Client: The target is cobalt-precorrin 5A hydrolase/precorrin-3B C17-methyltransferase from Phyllobacterium.

Target sequence: MTSRGYALGLGCERGCAPEEVSALARKVLEQAGIAAKDLKGVYSIDQRAGEPAIVLAAHGLGLRLECFGAQLLEEQTPRLLNPSERVFALMGCHGVAEAAALVGAGPDSILLVGKTKSAHATAALAVKN

Starting minibinder: SLKDKLSPEQWQKFLELHYAQSKKVEKSLRKFQENPSEEVLKEYAENYSRLMELEEEYFPDVDMRKLYQ

Predicted structure:
């Protein structure tokens, strides 16, 4: 099970502490029993492509960050475990972490770990089918 | 609207400063991605912080963390 078929999706508020996002990412990986080397990459929304907390979390894992537009992420809404009307009002898609993980893992992917929250951040894991 | 909270002169000044600072953020982020180091990371983080400080200076009554998530 060392394939690079897992995708980590991340979201956060602007100005979130980098340590918070990094800790949440590690927590989700530990819960799933997978290592950073098993990840295909780290994924988020275009509005957070320059957010230090997100950039540093990806860098700390040794992985590339790829971000997607809200329209592409909203297309994933039928596959979300935890859609949110509040997130839709703020970001233009019903979920950032889950949707970014699904897009990153590929078109036939599924959620392995649904949205996990900290005070100012979210994380999710998807796996390609 | 954010524009409506400022005079036309204030709005134009804000746009000029925000654009200039945004370019510094973009440049330092690109520099970090090309050659990661603690010094470049510090530069990038400082540029981002100044951008947020600029937004807070011009819009102190707006929670910019929530508005632009």
């Amino acid at each position: 099970m060392t394939s690079r078929g897992y995708a980590l999706g991340l979201g956060c508020e602007r100005g979130c502490a980098p340590e918070e996002v990094s800790a949440l990412a590690r927590k989700v990986l530990e819960q799933a029993g997978i290592a950073a080397k098993d990840l295909k990459g780290v994924y988020s929304i275009d509005q957070r492509a320059g957010e230090p907390a997100i950039v540093l979390a990806a860098h700390g894992l040794g992985l590339r960050l790829e971000c997607f537009g809200a329209q592409l992420l909203e297309e994933q809404t039928p596959r979300l475990l935890n859609p949110s009307e509040r997130v839709f009002a703020l970001m233009g898609c019903h979920g950032v972490a889950e949707a970014a993980a699904l897009v990153g893992a590929g078109p036939d992917s599924i959620l392995l770990v649904g949205k996990t929250k900290s005070a100012h951040a979210t994380a999710a894991l998807a796996v390609k089918n | 609207s954010l524009k409506d909270k400022l005079s036309p002169e204030q709005w134009q000044k804000f746009l000029e400063l925000h654009y200039a600072q945004s370019k510094k953020v973009e440049k330092s982020l690109r520099k970090f991605q090309e050659n990661p180091s603690e010094e470049v990371l510090k530069e990038y983080a400082e540029n981002y912080s100044r951008l947020m400080e600029l937004e807070e200076e011009y819009f102190p009554d707006v929670d910019m963390r929530k508005l632009y998530q």

Consultant: Every structure and binding effect discussed here is predicted by computation rather than measured in a laboratory.

Client: What happens with P8→D and Y44→F in the binder?

Consultant: The pair is predicted to be harmless but brings no gain, so the starting design remains the current lead. Neither residue at position 8 holds a target contact. Without the hydroxyl, F44 loses the hydrogen bond to the backbone of target G50, though it keeps target P52 and adds V55. Binder Y68 stops resting against target R14.

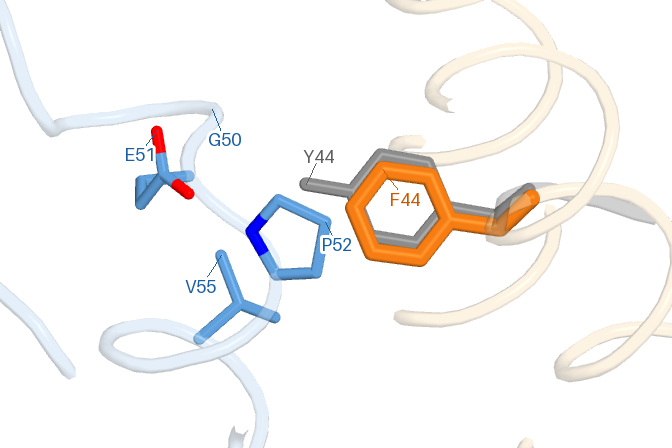
Y44→F beside target G50, E51, P52 and V55, with the old side chain gray, the new one orange and target residues blue. Here and below, any dashes link polar atoms that lie close in one sampled model; the description keeps to bonds found in a majority of the models.

Client: How about P36→K?

Consultant: This replacement is predicted to be harmful and is dropped. P36, in a binder loop, lies against target H59, whereas the lysine cannot be placed reliably. Proline's rigid ring may help hold that loop in shape.

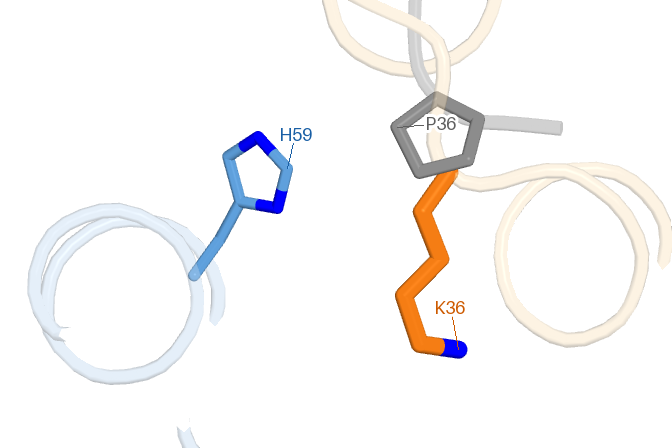
P36→K near target H59.

Client: And A45→L, in the second helix?

Consultant: It is predicted to be very helpful, and this variant becomes the current lead. Alanine has no lasting target contact, but leucine reaches target P52, probably burying more of its nonpolar ring. Binder F32 also gains target L56, and binder Y48 gains a hydrogen bond to the backbone of target G15.

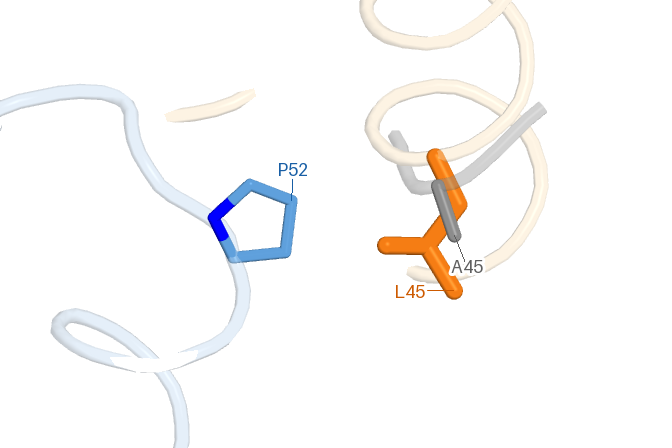
A45→L beside target P52.

Client: What does M64→F do in the binder's tail?

Consultant: The prediction is a harmless change without benefit, so M64 stays. Both residues only graze target R14, suggesting that a ring has little to grip there. Binder K66 loses its packing against target E13.

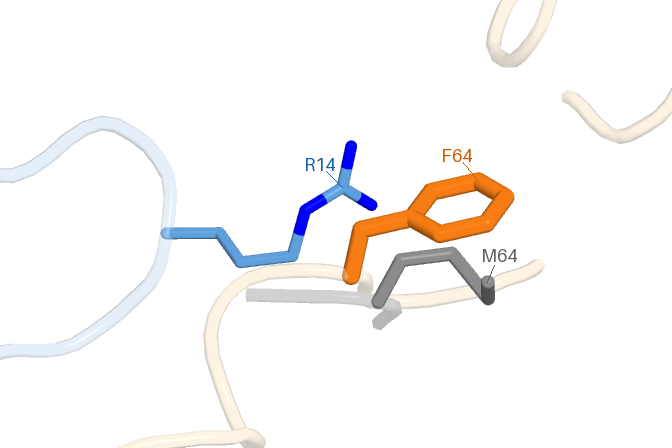
M64→F near target R14.

Client: What about Y48→H?

Consultant: Histidine is predicted to be harmful, so tyrosine stays. From the second helix, Y48 hydrogen-bonds to target E51 and the G15 backbone while lying against E51 and P52. H48 keeps only the P52 contact, probably because it is too short to reach the polar partners.

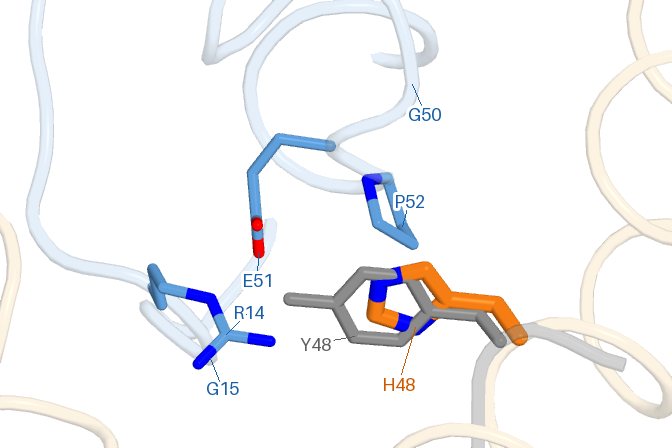
Y48→H among target R14, G15, G50, E51 and P52.

Client: Suppose L45→P comes with R65→E?

Consultant: That variant is predicted to be very harmful and is set aside. P45 still meets target P52, and E65 trades packing against target R14 for a salt bridge with target R48. The binder shifts: its M52 settles against target R14 and G15, but its L41 leaves target L56, its Y48 loses the G15 bond, and its K66 stops packing against target E13. Proline may distort the helix, although neither replacement is tested alone.

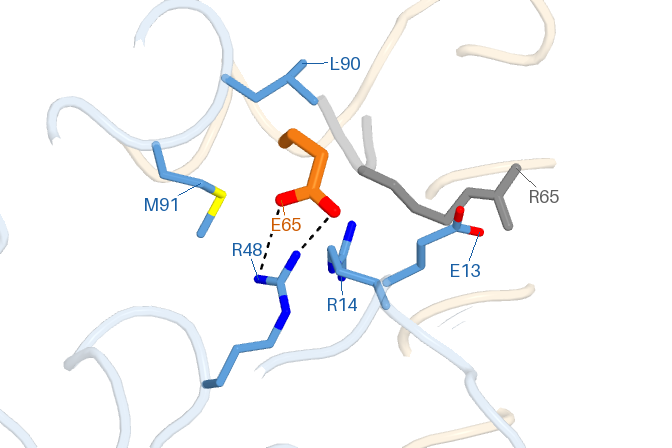
R65→E near target E13, R14, R48, L90 and M91, with the old binder overlaid on the new pose.

Client: How do E55→W and L67→Y fare?

Consultant: Together they are predicted to be harmful, and neither is kept. Binder E55's salt bridge to target R14 disappears, as does L67's faint contact with target L90 and M91, and neither new ring finds a steady partner. Binder K66 also loses target E13, salt bridge included, and binder L41 loses target L56. Lost charge pairing is a plausible cause.

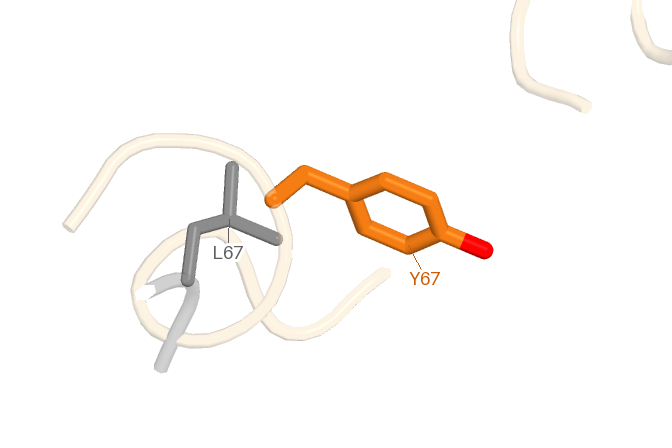
L67→Y, with the old binder overlaid on the new pose and no target residue near enough to draw.

Client: And M52→Q with R65→H?

Consultant: A harmful effect is predicted, so the current lead stands. Q52 skims target R14 and G15 as methionine does, and H65 keeps arginine's packing against R14. The cost may be indirect, since binder K66 loses its packing and salt bridge with target E13.

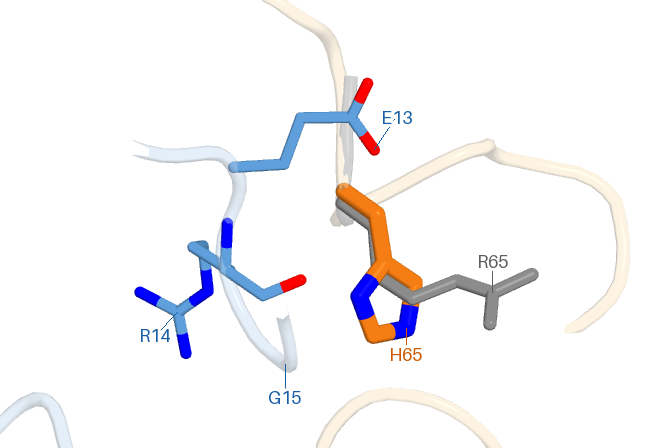
R65→H beside target E13, R14 and G15.

Client: What comes of L29→A and Y58→F?

Consultant: This pair is predicted to be helpful, and both enter the current lead. In the first helix, L29 presses against target V55, while A29 only brushes target A49, G50 and V55. Binder Q33 now meets V55 and hydrogen-bonds to the backbone of target L65. Binder Y44 gains packing against target G50, though binder L41 loses target L56. Position 58 has no steady contact either way. Alanine may let its neighbors settle closer, but the credit cannot be divided.

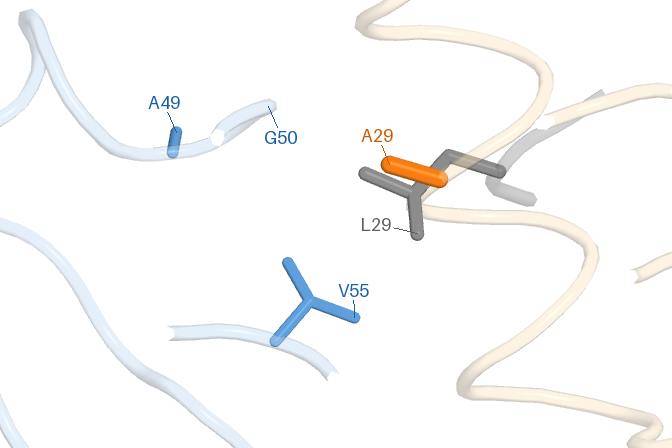
L29→A near target A49, G50 and V55.

Client: What about Q33→Y?

Consultant: Here it is predicted to be harmful, so glutamine stays. Tyrosine lies against target V55 and L65 but gives up the hydrogen bond to L65's backbone. That loss may outweigh a new bond from binder Y68's backbone to target R48.

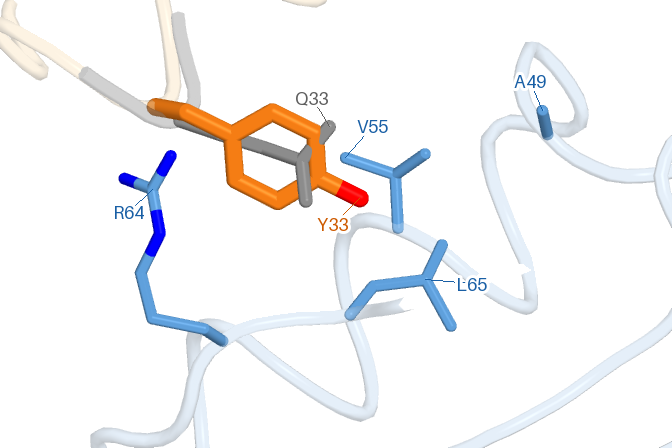
Q33→Y among target A49, V55, R64 and L65.

Client: And M52→D with R65→T?

Consultant: They are predicted to be harmless, with no advantage, and are not adopted. D52 turns a glancing contact with target R14 into a salt bridge, while T65 preserves the packing against R14. The cost of stripping water from the charges may offset the new pairing.

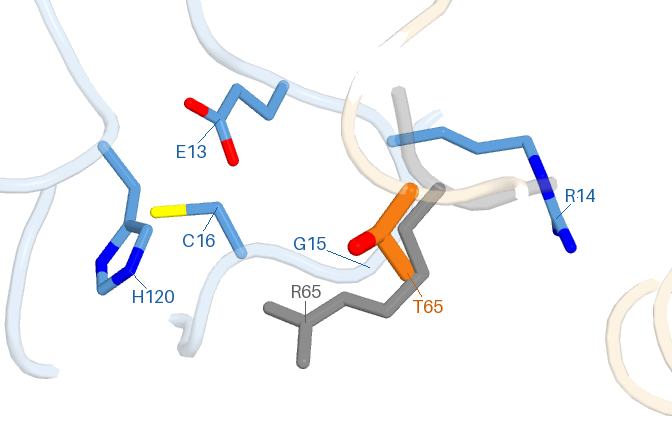
R65→T near target E13, R14, G15, C16 and H120.

Client: How does Y68→D do?

Consultant: It too is predicted to be harmless, leaving the current lead unchanged. Tyrosine's light contact with target R48 and L90 gives way to a hydrogen bond from D68's backbone to R48. The ring seems to contribute little.

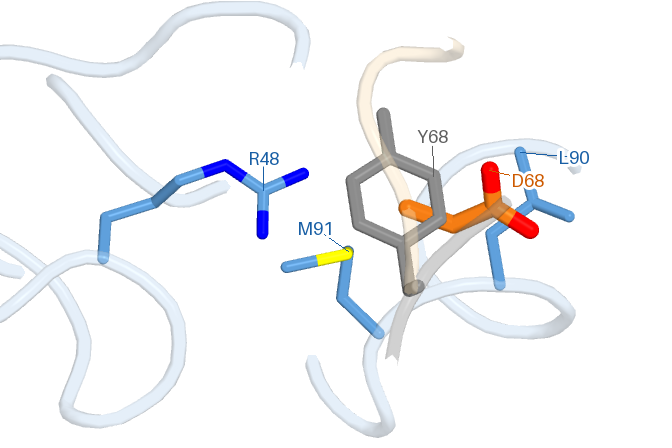
Y68→D near target R48, L90 and M91.

Client: What if A29→L, Q33→Y, Y68→D and Q69→M come together?

Consultant: The combination is predicted to be helpful and becomes the current lead. L29 regains its hold on target V55. Y33 lacks glutamine's bond to target L65 but lies against target V55 and R64. D68 now nestles against target Q47 and hydrogen-bonds to it, and M69 grazes target R14, where glutamine has no steady partner. Binder L41 recovers target L56, while binder Y44 loses its packing against target G50. Since neither Y33 nor D68 helps alone, their value probably depends on their neighbors.

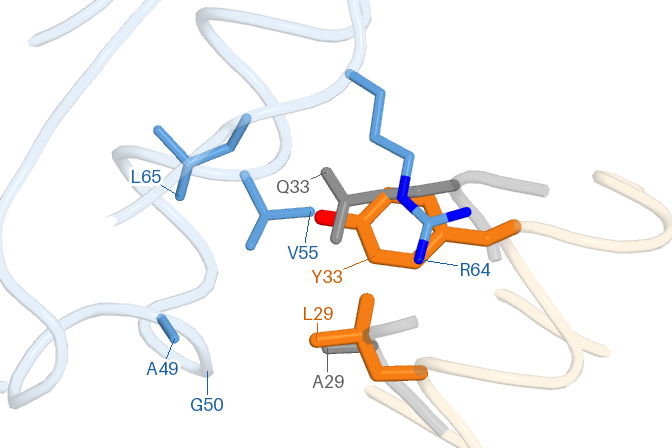
Q33→Y and A29→L beside target A49, G50, V55, R64 and L65.

Client: What does Y33→E do?

Consultant: Glutamate is predicted to be harmful, so Y33 is retained. The contacts with target V55 and R64 vanish, and no salt bridge to R64 appears. In this setting, a broad ring apparently suits that surface better than a negative charge.

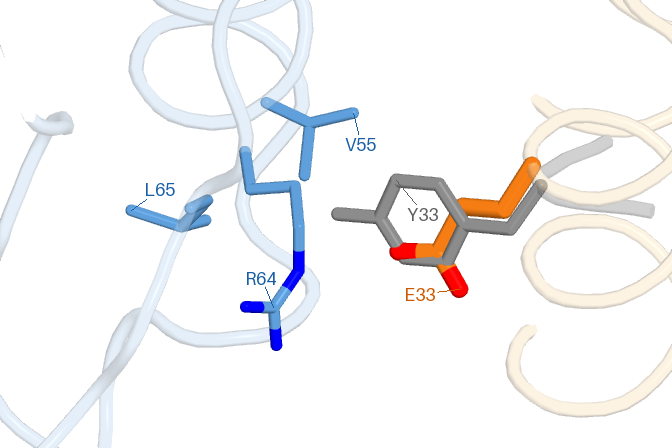
Y33→E near target V55, R64 and L65.

Client: How about L29→I, Y33→Q, D68→F and M69→Q?

Consultant: This variant is predicted to be very harmful and is discarded. I29 keeps target V55 and adds G50, but Q33 holds neither of tyrosine's partners. F68 loses target Q47 and merely skims target C12 and R48, while Q69 swaps a faint contact with target R14 for faint ones with C12 and M91. Binder Y48 gains target G50 but loses its bond to target G15. Several losses may add up.

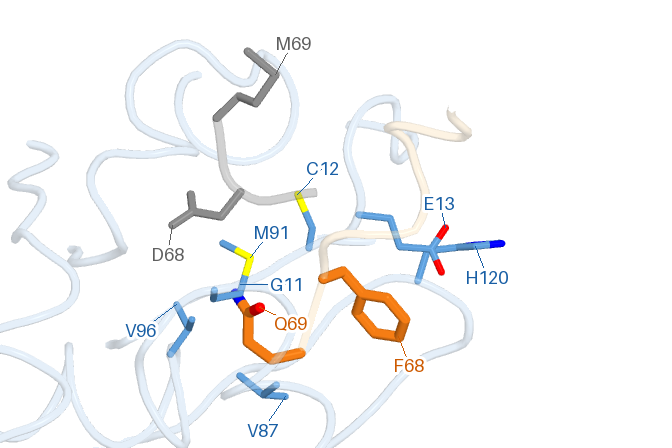
M69→Q and D68→F near target C12, E13, V87 and M91, with the old binder overlaid on the new pose.

Client: And Y33→K with L45→I?

Consultant: The two are predicted to be harmful together and are not kept. I45 meets target P52 as leucine does, but K33 leaves target V55 and R64 and only brushes A49. Losing the ring is the likelier cause, though isoleucine also suits helices less well.

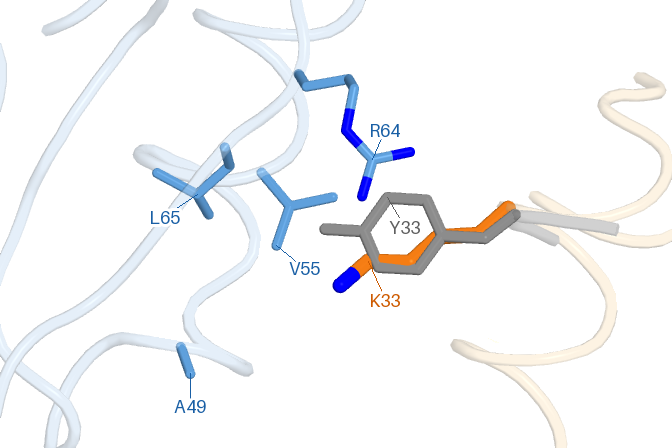
Y33→K near target A49, V55, R64 and L65.

Client: Which design is best overall?

Consultant: It is the current lead, carrying Q33→Y, A45→L, Y58→F, Y68→D and Q69→M. Together these are predicted to be very helpful relative to the start, and the interface is modelled with confidence.

Final sequence: SLKDKLSPEQWQKFLELHYAQSKKVEKSLRKFYENPSEEVLKEYLENYSRLMELEEEFFPDVDMRKLDM

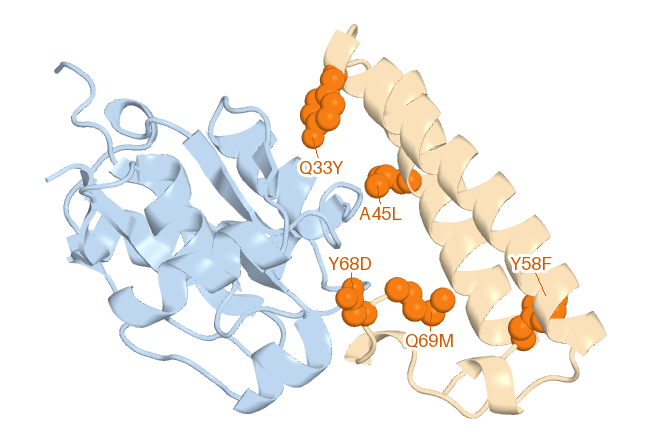
The final complex, with the target pale blue, the binder pale orange and side chains that differ from the start as orange spheres.

Client: So what does this target want from a binder?

Consultant: The predictions favor nonpolar and aromatic cover for the target helix bearing P52, V55, L56 and H59, supplied by binder L29, F32, Y33, P36, L41, Y44 and L45. Leucine at 45 is the clearest single gain. Positions 29 and 33 seem best chosen together, alanine with glutamine or leucine with tyrosine.

They also favor polar anchors: binder Y48 reaching target G15 and E51, acidic E55 facing target R14, basic K66 facing target E13 and, in the final combination, D68 meeting target Q47. The binder's backbone at 64 and 65 also hydrogen-bonds to R14.

They disfavor histidine at binder position 48, lysine at 36 and a charge at 33, and probably proline at 45 or breaking the two salt bridges. An extra salt bridge, however, need not improve predicted binding.